# Swapping side chains on a minibinder for a putative restriction endonuclease

The target is a bacterial putative restriction endonuclease domain-containing protein.

Target sequence: MSTETRDQPPAGRIVLTYEDYCALPNDGRRYEILEGELFVTPSPSRAHQAFAANLLIALKPFAAAQDLGEVFIAPFDVILEKTSVVVPDLLFVSRQRLGIVTDRGVEGAPDLIVEILSPGTARRDRVEKAQLYARHGVRHYWLVDPDARTVEAFELVEGRYQRTVQLAGEATFAPSLFPGLAVSLRSLWG

Starting binder sequence: GRSALFDGPPPEENPALLIALLNSGFRALYRRQIAEARAAVRARRDLTDEERRRFLRNLDRDERVVDRMKAEAEARARAGGGPPDAFPPR

Predicted complex (target, then binder):
Amino acid sequence: MSTETRDQPPAGRIVLTYEDYCALPNDGRRYEILEGELFVTPSPSRAHQAFAANLLIALKPFAAAQDLGEVFIAPFDVILEKTSVVVPDLLFVSRQRLGIVTDRGVEGAPDLIVEILSPGTARRDRVEKAQLYARHGVRHYWLVDPDARTVEAFELVEGRYQRTVQLAGEATFAPSLFPGLAVSLRSLWG
Amino acid sequence: GRSALFDGPPPEENPALLIALLNSGFRALYRRQIAEARAAVRARRDLTDEERRRFLRNLDRDERVVDRMKAEAEARARAGGGPPDAFPPR
Repeated sequence: MSTETRDQPPAGRIVLTYEDYCALPNDGRRYEILEGELFVTPSPSRAHQAFAANLLIALKPFAAAQDLGEVFIAPFDVILEKTSVVVPDLLFVSRQRLGIVTDRGVEGAPDLIVEILSPGTARRDRVEKAQLYARHGVRHYWLVDPDARTVEAFELVEGRYQRTVQLAGEATFAPSLFPGLAVSLRSLWG
Repeated sequence: GRSALFDGPPPEENPALLIALLNSGFRALYRRQIAEARAAVRARRDLTDEERRRFLRNLDRDERVVDRMKAEAEARARAGGGPPDAFPPR
């Protein structure tokens, strides 16, 4: 039968999977698994919740009217691989790729993931999640810092994210993924 | 079958895992995975004796963490919390 290579470092650790994720307690916490490791995200602040809701209102009707695809807001699972299950604040799947959307979540890489930063999660979102999303082919990644009032948009180019948008304050956000959409950030902060 | 051959921090250094282990259903699942991993480690012919001993020690450590979290869940229930599956307040 097949044998594992000897290149992997020996650790003796349990690797968590989607099966384990499904067995997590329904305790009001948002759990995620990144490459077999379990994480909990904090409850959203008022600013976090406001931006998420306002962004949904800006994106979802526009995407529907232009037949671009589907926009989802958390909670909605994204299963990137057996050992990586995330719950982004918002996500978008283009019309041509809606076959990855199931009743339980998205089985594969959405076209867009949006993460809205909370205190203590910035490194995870900027480094660990960005690396995971790039490896799985998430073509568009937006990072929102409601405390700093900044929006950064990244596009995947040759396996790496390149920042294509960096906005602050009340600037107008006109993401290329949604052609013709222009939204004042003032309306998103709440 | 899970592989017990990746490198990572021990479970007592993962707060999210400790929180999840307060739940009896998740503890039962995790114990099953430890048992399966222990059996797999013992059956692997490609491990050195030192690697096998280290992996079994790590799994013993994981089992002790599960035992500790069971005791913690029971203590919280006695202190006027909900059932033994009660979770820490936010």

All structures here are computed, and the effect of each swap is inferred from the predicted interface rather than measured.

## The binder's third helix and target Ile14

The first round tries I34M, and predicted binding is reduced. Binder Ile34, in the third helix, rests against target Ile14, whereas the methionine version cannot be placed reliably on the target. A compact, branched side chain may fit here better than a long, flexible one. The starting design remains the incumbent.

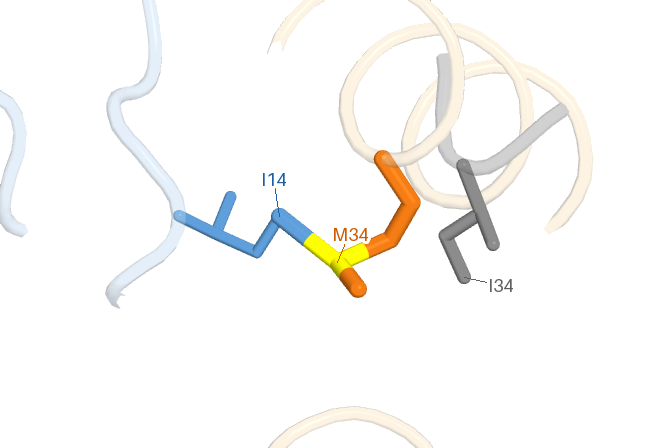
I34M beside target Ile14, with the old side chain in gray, the new one in orange and the target in blue. In every panel, a dashed line is a polar contact in that particular model; a bond that most other predictions lack is treated as absent in the text.

Q33K+F87R is predicted to stabilize the complex greatly and becomes the incumbent. Binder Gln33 touches target Ile14 and hydrogen-bonds to Asp20. In a shifted pose, Lys33 lies along target Ile14 and Leu16, bonds to the Val15 backbone and forms a salt bridge with Asp20. In the binder's tail, Arg87 gives up phenylalanine's contacts with target Pro25 and Asp27. Lysine's greasy stem and charged tip seem well suited to a hydrophobic patch edged by an acid, though neither swap is tested alone.

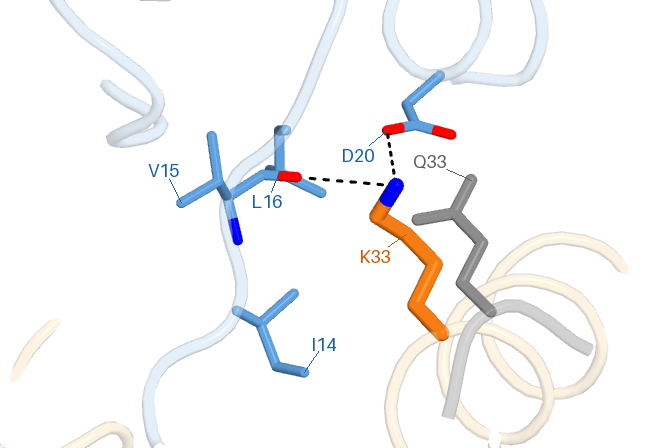
Q33K with target Ile14, Val15, Leu16 and Asp20.

## The two ends of the binder

With A4S+A37Q+P89R, predicted binding is improved, and all three swaps carry forward. The pose shifts, and Gln37 in the third helix meets target Ile14 and the Gly12 backbone. Where tail residue Pro89 has no lasting partner, Arg89 touches target Asn26 and bonds to the backbones of Leu24 and Arg29. Binder position 4, in the first helix, stays out of the interface. Either set of new contacts could explain the gain.

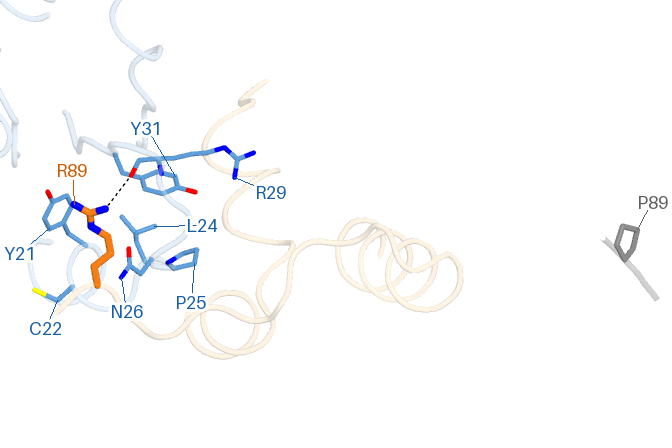
P89R near target Leu24, Asn26 and Arg29, with the old binder overlaid on the new pose.

L5F+A86L leaves predicted binding essentially unchanged, so the incumbent stays. Phe5 in the first helix only grazes target Thr5 and Pro10, while Leu86 in the tail loses alanine's contacts with target Pro25 and Asn26. Neither larger side chain finds a firm resting place.

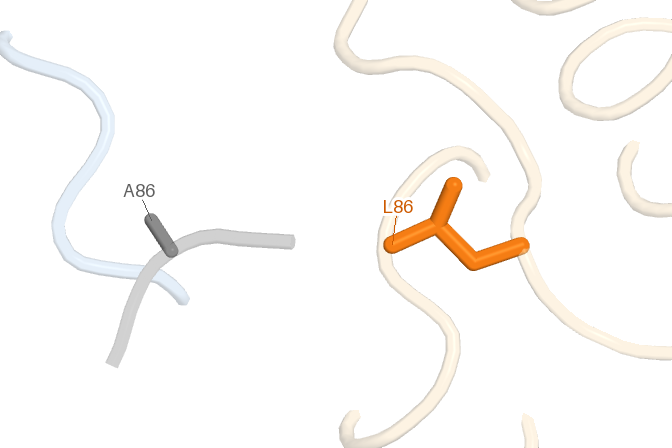
A86L, with the old binder overlaid on the new pose and no target residue near enough to draw.

L5F+R89F also makes little difference to predicted binding and is set aside. Binder Phe5 again skims target Pro10, and Phe89 loses arginine's links to target Leu24, Asn26 and Arg29. Those links may matter less than their appearance suggests.

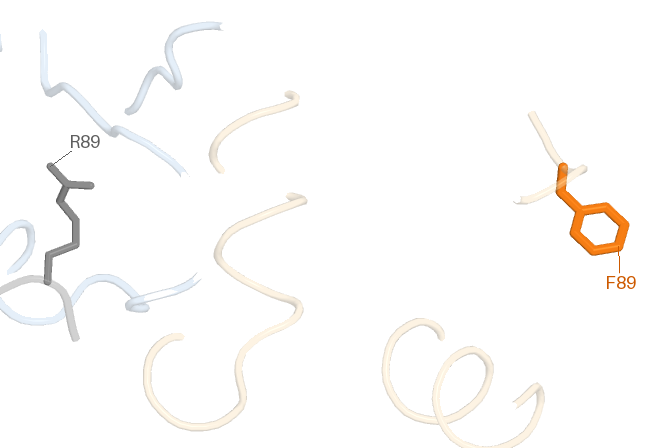
R89F, with the old binder superimposed on the new pose and no target residue in range.

N23I+R90M is predicted to destabilize the complex severely. In the incumbent, loop residue Asn23 sits against target Pro25, while the terminal Arg90 pairs backbones with target Cys22 and forms a salt bridge with Asp77. With both made hydrophobic, no dependable pose emerges. Methionine cannot form that bridge, but either swap could be responsible.

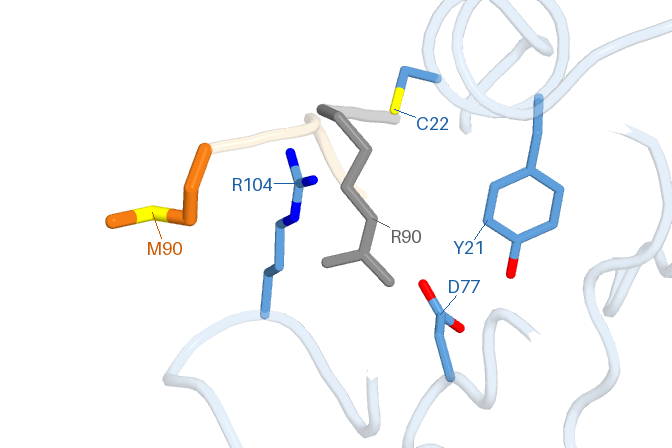
R90M overlaid on the incumbent's pose, near target Tyr21, Cys22, Asp77 and Arg104.

## The hydrophobic patch and its flanking loops

Y30F sharply reduces predicted binding. Tyr30, in the binder's third helix, lies against target Ile14 and Leu16, but Phe30 meets target Leu38 instead. The binder moves, and its Ala16 leaves target Leu38 and Phe39. Only a hydroxyl group has been removed, so it may help set the ring's position, although the contacts reveal no hydrogen-bond partner for it.

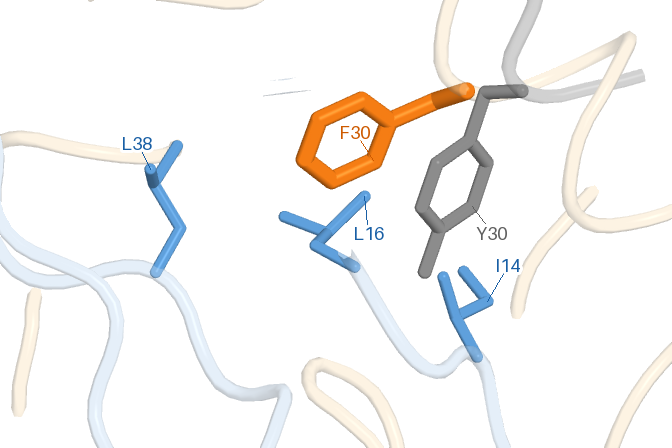
Y30F with target Ile14, Leu16 and Leu38.

Predicted binding also falls with R44E+R90M. Binder loop residue Arg44 hydrogen-bonds to target Gln8 despite lying near the like-charged Arg6. Glutamate might seem a better neighbor, yet neither Glu44 nor Met90 holds a contact, and the salt bridge to target Asp77 is gone. Both rounds containing R90M fare badly, which implicates it without isolating it.

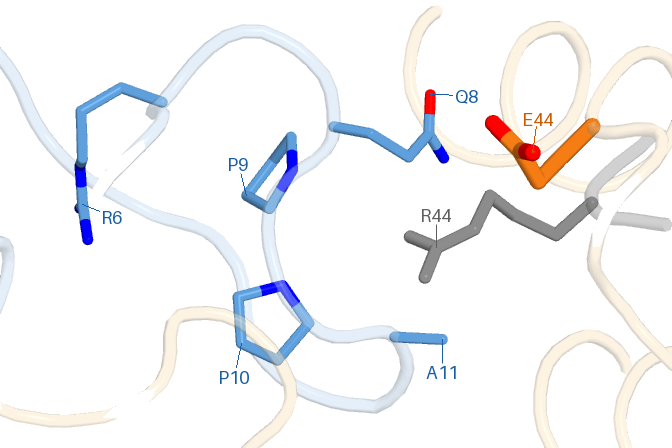
R44E beside target Arg6, Gln8, Pro9, Pro10 and Ala11.

After F6Y+P9L+S24P, predicted binding is about level, and the incumbent is kept. In a shifted pose, binder position 6 in the first helix trades target Pro10 for Arg13, and loop residue Leu9 only brushes target Glu37, where proline sits more closely. Binder position 24, in the third helix, has no steady partner either way. These sites appear tolerant.

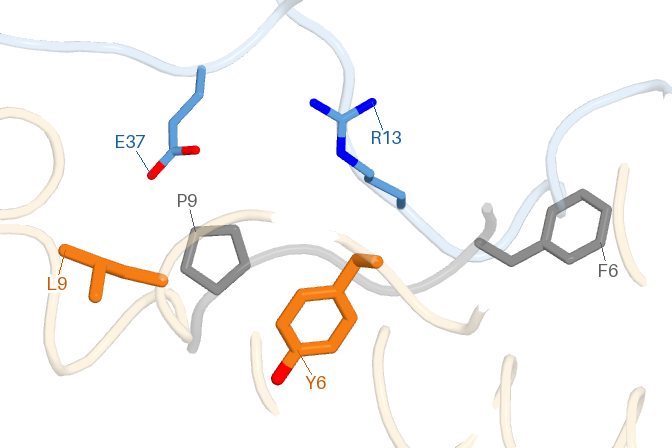
F6Y+P9L near target Arg13 and Glu37, with the old binder overlaid on the new pose.

P9Y+L29R+Y30I is predicted to destabilize the complex. In the third helix, Arg29 turns leucine's simple contact with target Asp20 into a salt bridge and also reaches Glu19 and Ala23. However, binder Ile30 keeps target Ile14 but loses Leu16, and binder Tyr9 only grazes target Arg13 and Glu37. As the pose moves, binder Lys33 and Ile34 both leave target Ile14. The new charge pair apparently cannot repay the lost hydrophobic packing.

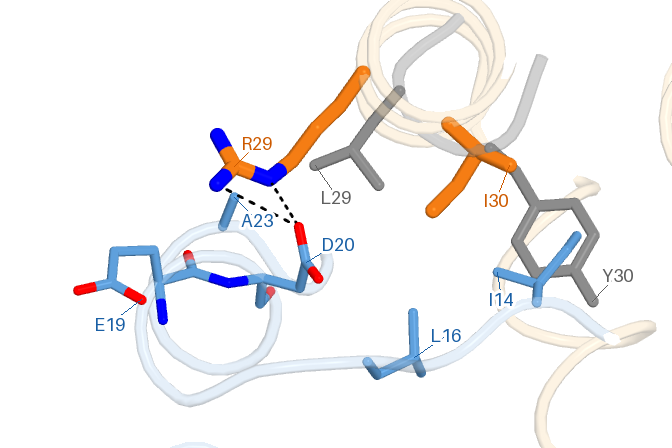
L29R+Y30I with target Ile14, Leu16, Glu19, Asp20 and Ala23.

The next round, N14M+E51Y, reduces predicted binding too. Binder loop residue Asn14 hydrogen-bonds to the backbone of target Leu38, while Glu51 in the fourth helix forms a salt bridge with target Arg6. Met14 finds no partner, and Tyr51 only skims target Pro9 and Ala11. Losing either polar link could account for the shifted pose and the decline.

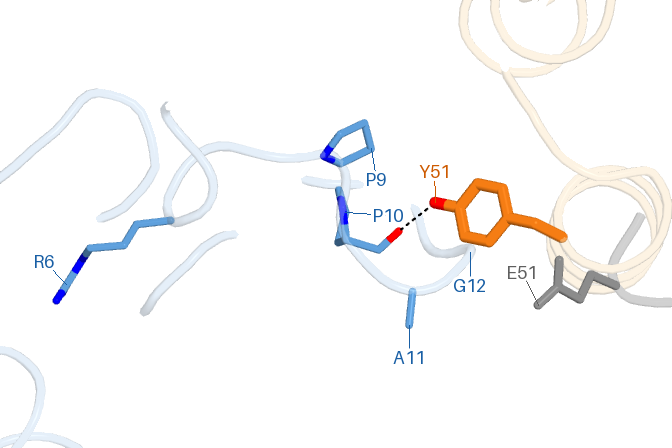
E51Y near target Arg6, Pro9, Pro10, Ala11 and Gly12.

For F6Y+D46G+R89N, predicted binding holds steady, and the swaps are not kept. Binder Tyr6 leaves target Pro10 for a light touch on Ala11, loop residue Gly46 gives up aspartate's salt bridge with target Arg6, and Asn89 drops arginine's contacts in the tail. It seems that not every salt bridge is needed.

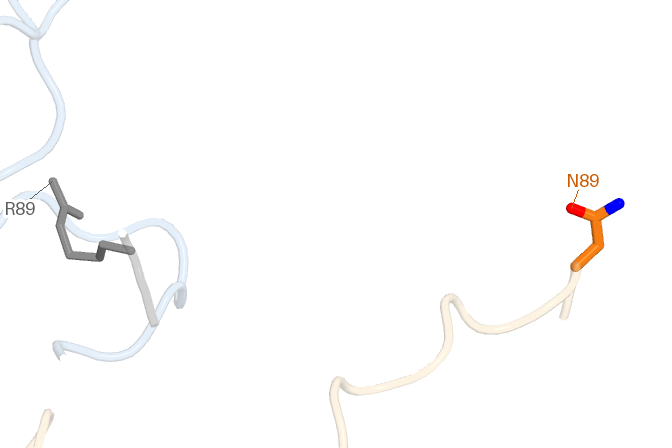
R89N, with the old binder overlaid on the new pose and no target residue close enough to show.

## The second helix and the target's strands

L17Y+I19K+R87S brings a large drop in predicted binding. In the second helix, Tyr17 goes beyond leucine's faint contact with target Leu38, bonding to its backbone and reaching Leu16. Binder Lys19 lies against target Arg29 as isoleucine does, but now brings two positive charges together. In the tail, Ser87 preserves the backbone bond to target Asn26. Repulsion is a plausible cause, though the swaps are not separated.

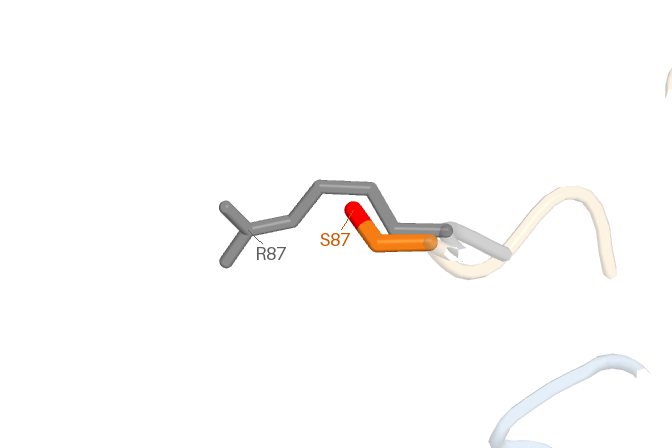
R87S, with no target residue near enough to draw.

A20R alone is predicted to destabilize the complex strongly. Ala20, in the binder's second helix, tucks against target Tyr31. Arg20 touches both Tyr31 and Leu38, but the pose changes: binder Asn14 loses its bond to target Leu38, and binder Ala16 leaves target Leu38 and Phe39. The long side chain probably pries the helix away from that strand.

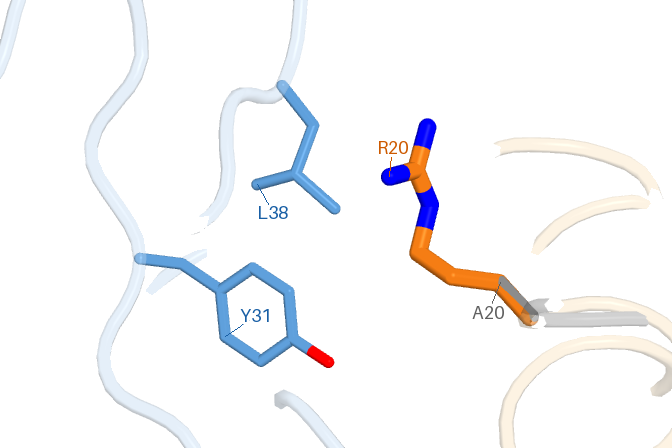
A20R beside target Tyr31 and Leu38, with the old binder overlaid on the new pose.

## Around the target's N-terminal loop

F6L+R89K has no clear effect on predicted binding, leaving the incumbent in place. Binder Leu6 loses phenylalanine's contact with target Pro10, and Lys89 keeps arginine's charge but none of its contacts. Both positions again look forgiving.

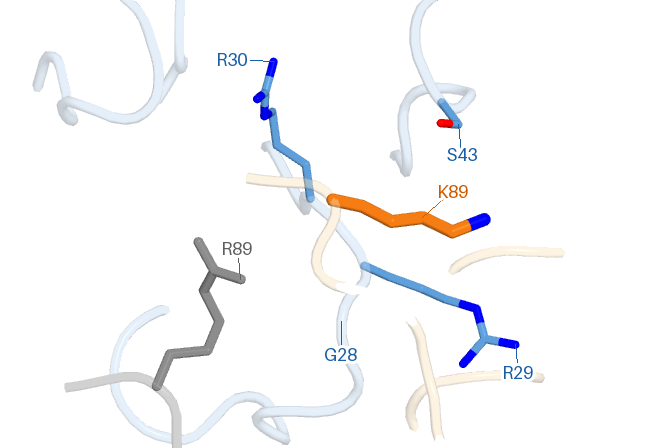
R89K near target Gly28, Arg29, Arg30 and Ser43, with the old binder overlaid on the new pose.

F55A improves predicted binding and gives a new incumbent. Phe55, in the binder's fourth helix, leans on target Gly12, whereas Ala55 meets target Ala11. Binder Leu5 now pairs backbones with Ala11, and binder Arg44 trades target Gln8 for Pro9 and the Pro10 backbone. Some contacts disappear, including the bond from binder Gln37 to target Gly12. Removing the ring may give the target's loop room to settle.

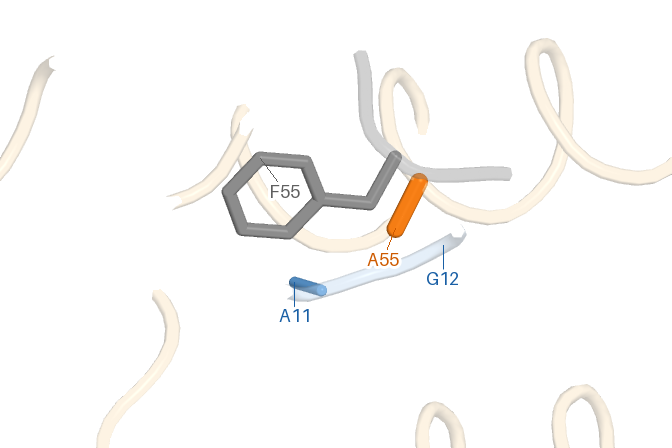
F55A with target Ala11 and Gly12.

With K33Y, predicted binding is greatly reduced. Lys33, in the binder's third helix, spans target Ile14 and Leu16 and pairs with Asp20, while the tyrosine variant has no trustworthy pose. A rigid, neutral ring cannot supply the salt bridge and may crowd the site.

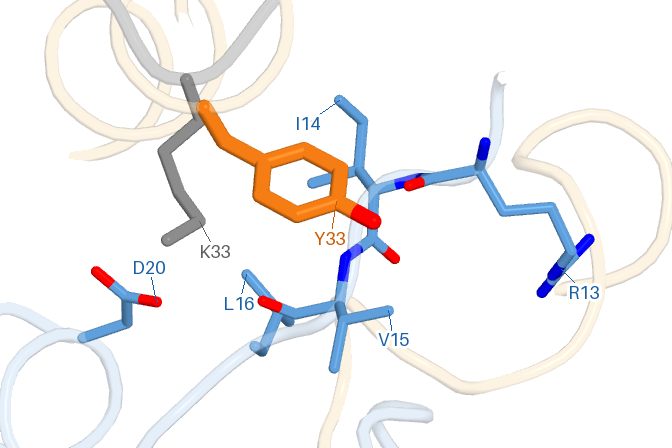
K33Y overlaid on the incumbent's pose, near target Arg13, Ile14, Val15, Leu16 and Asp20.

## The whole interface

The best design carries A4S+Q33K+A37Q+F55A+F87R+P89R. Its interface is modelled with confidence, and its predicted binding is far better than that of the start.

Final binder sequence: GRSSLFDGPPPEENPALLIALLNSGFRALYRRKIAEQRAAVRARRDLTDEERRRALRNLDRDERVVDRMKAEAEARARAGGGPPDARPRR

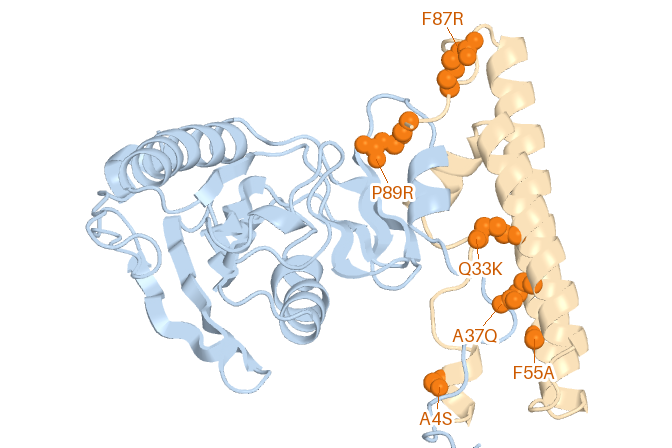
The final complex, with the target in pale blue, the binder in pale orange and side chains that differ from the start as orange spheres.

The predictions favor a third helix that covers target Ile14 and Leu16, with tyrosine at binder position 30, isoleucine at 34 and a lysine at 33 that also reaches target Asp20. They favor small side chains at binder positions 20 and 55, facing target Tyr31 and Ala11.

Combined swaps suggest, less firmly, keeping binder Asn14 for the target's Leu38 backbone, an uncharged Ile19 beside target Arg29, and Arg90 for target Asp77. Binder positions 5, 6 and 89 tolerate the substitutions tried. The changes to avoid are those that crowd the second helix, bring positive charge from it against target Arg29, or gain new contacts at the expense of the packing around target Ile14.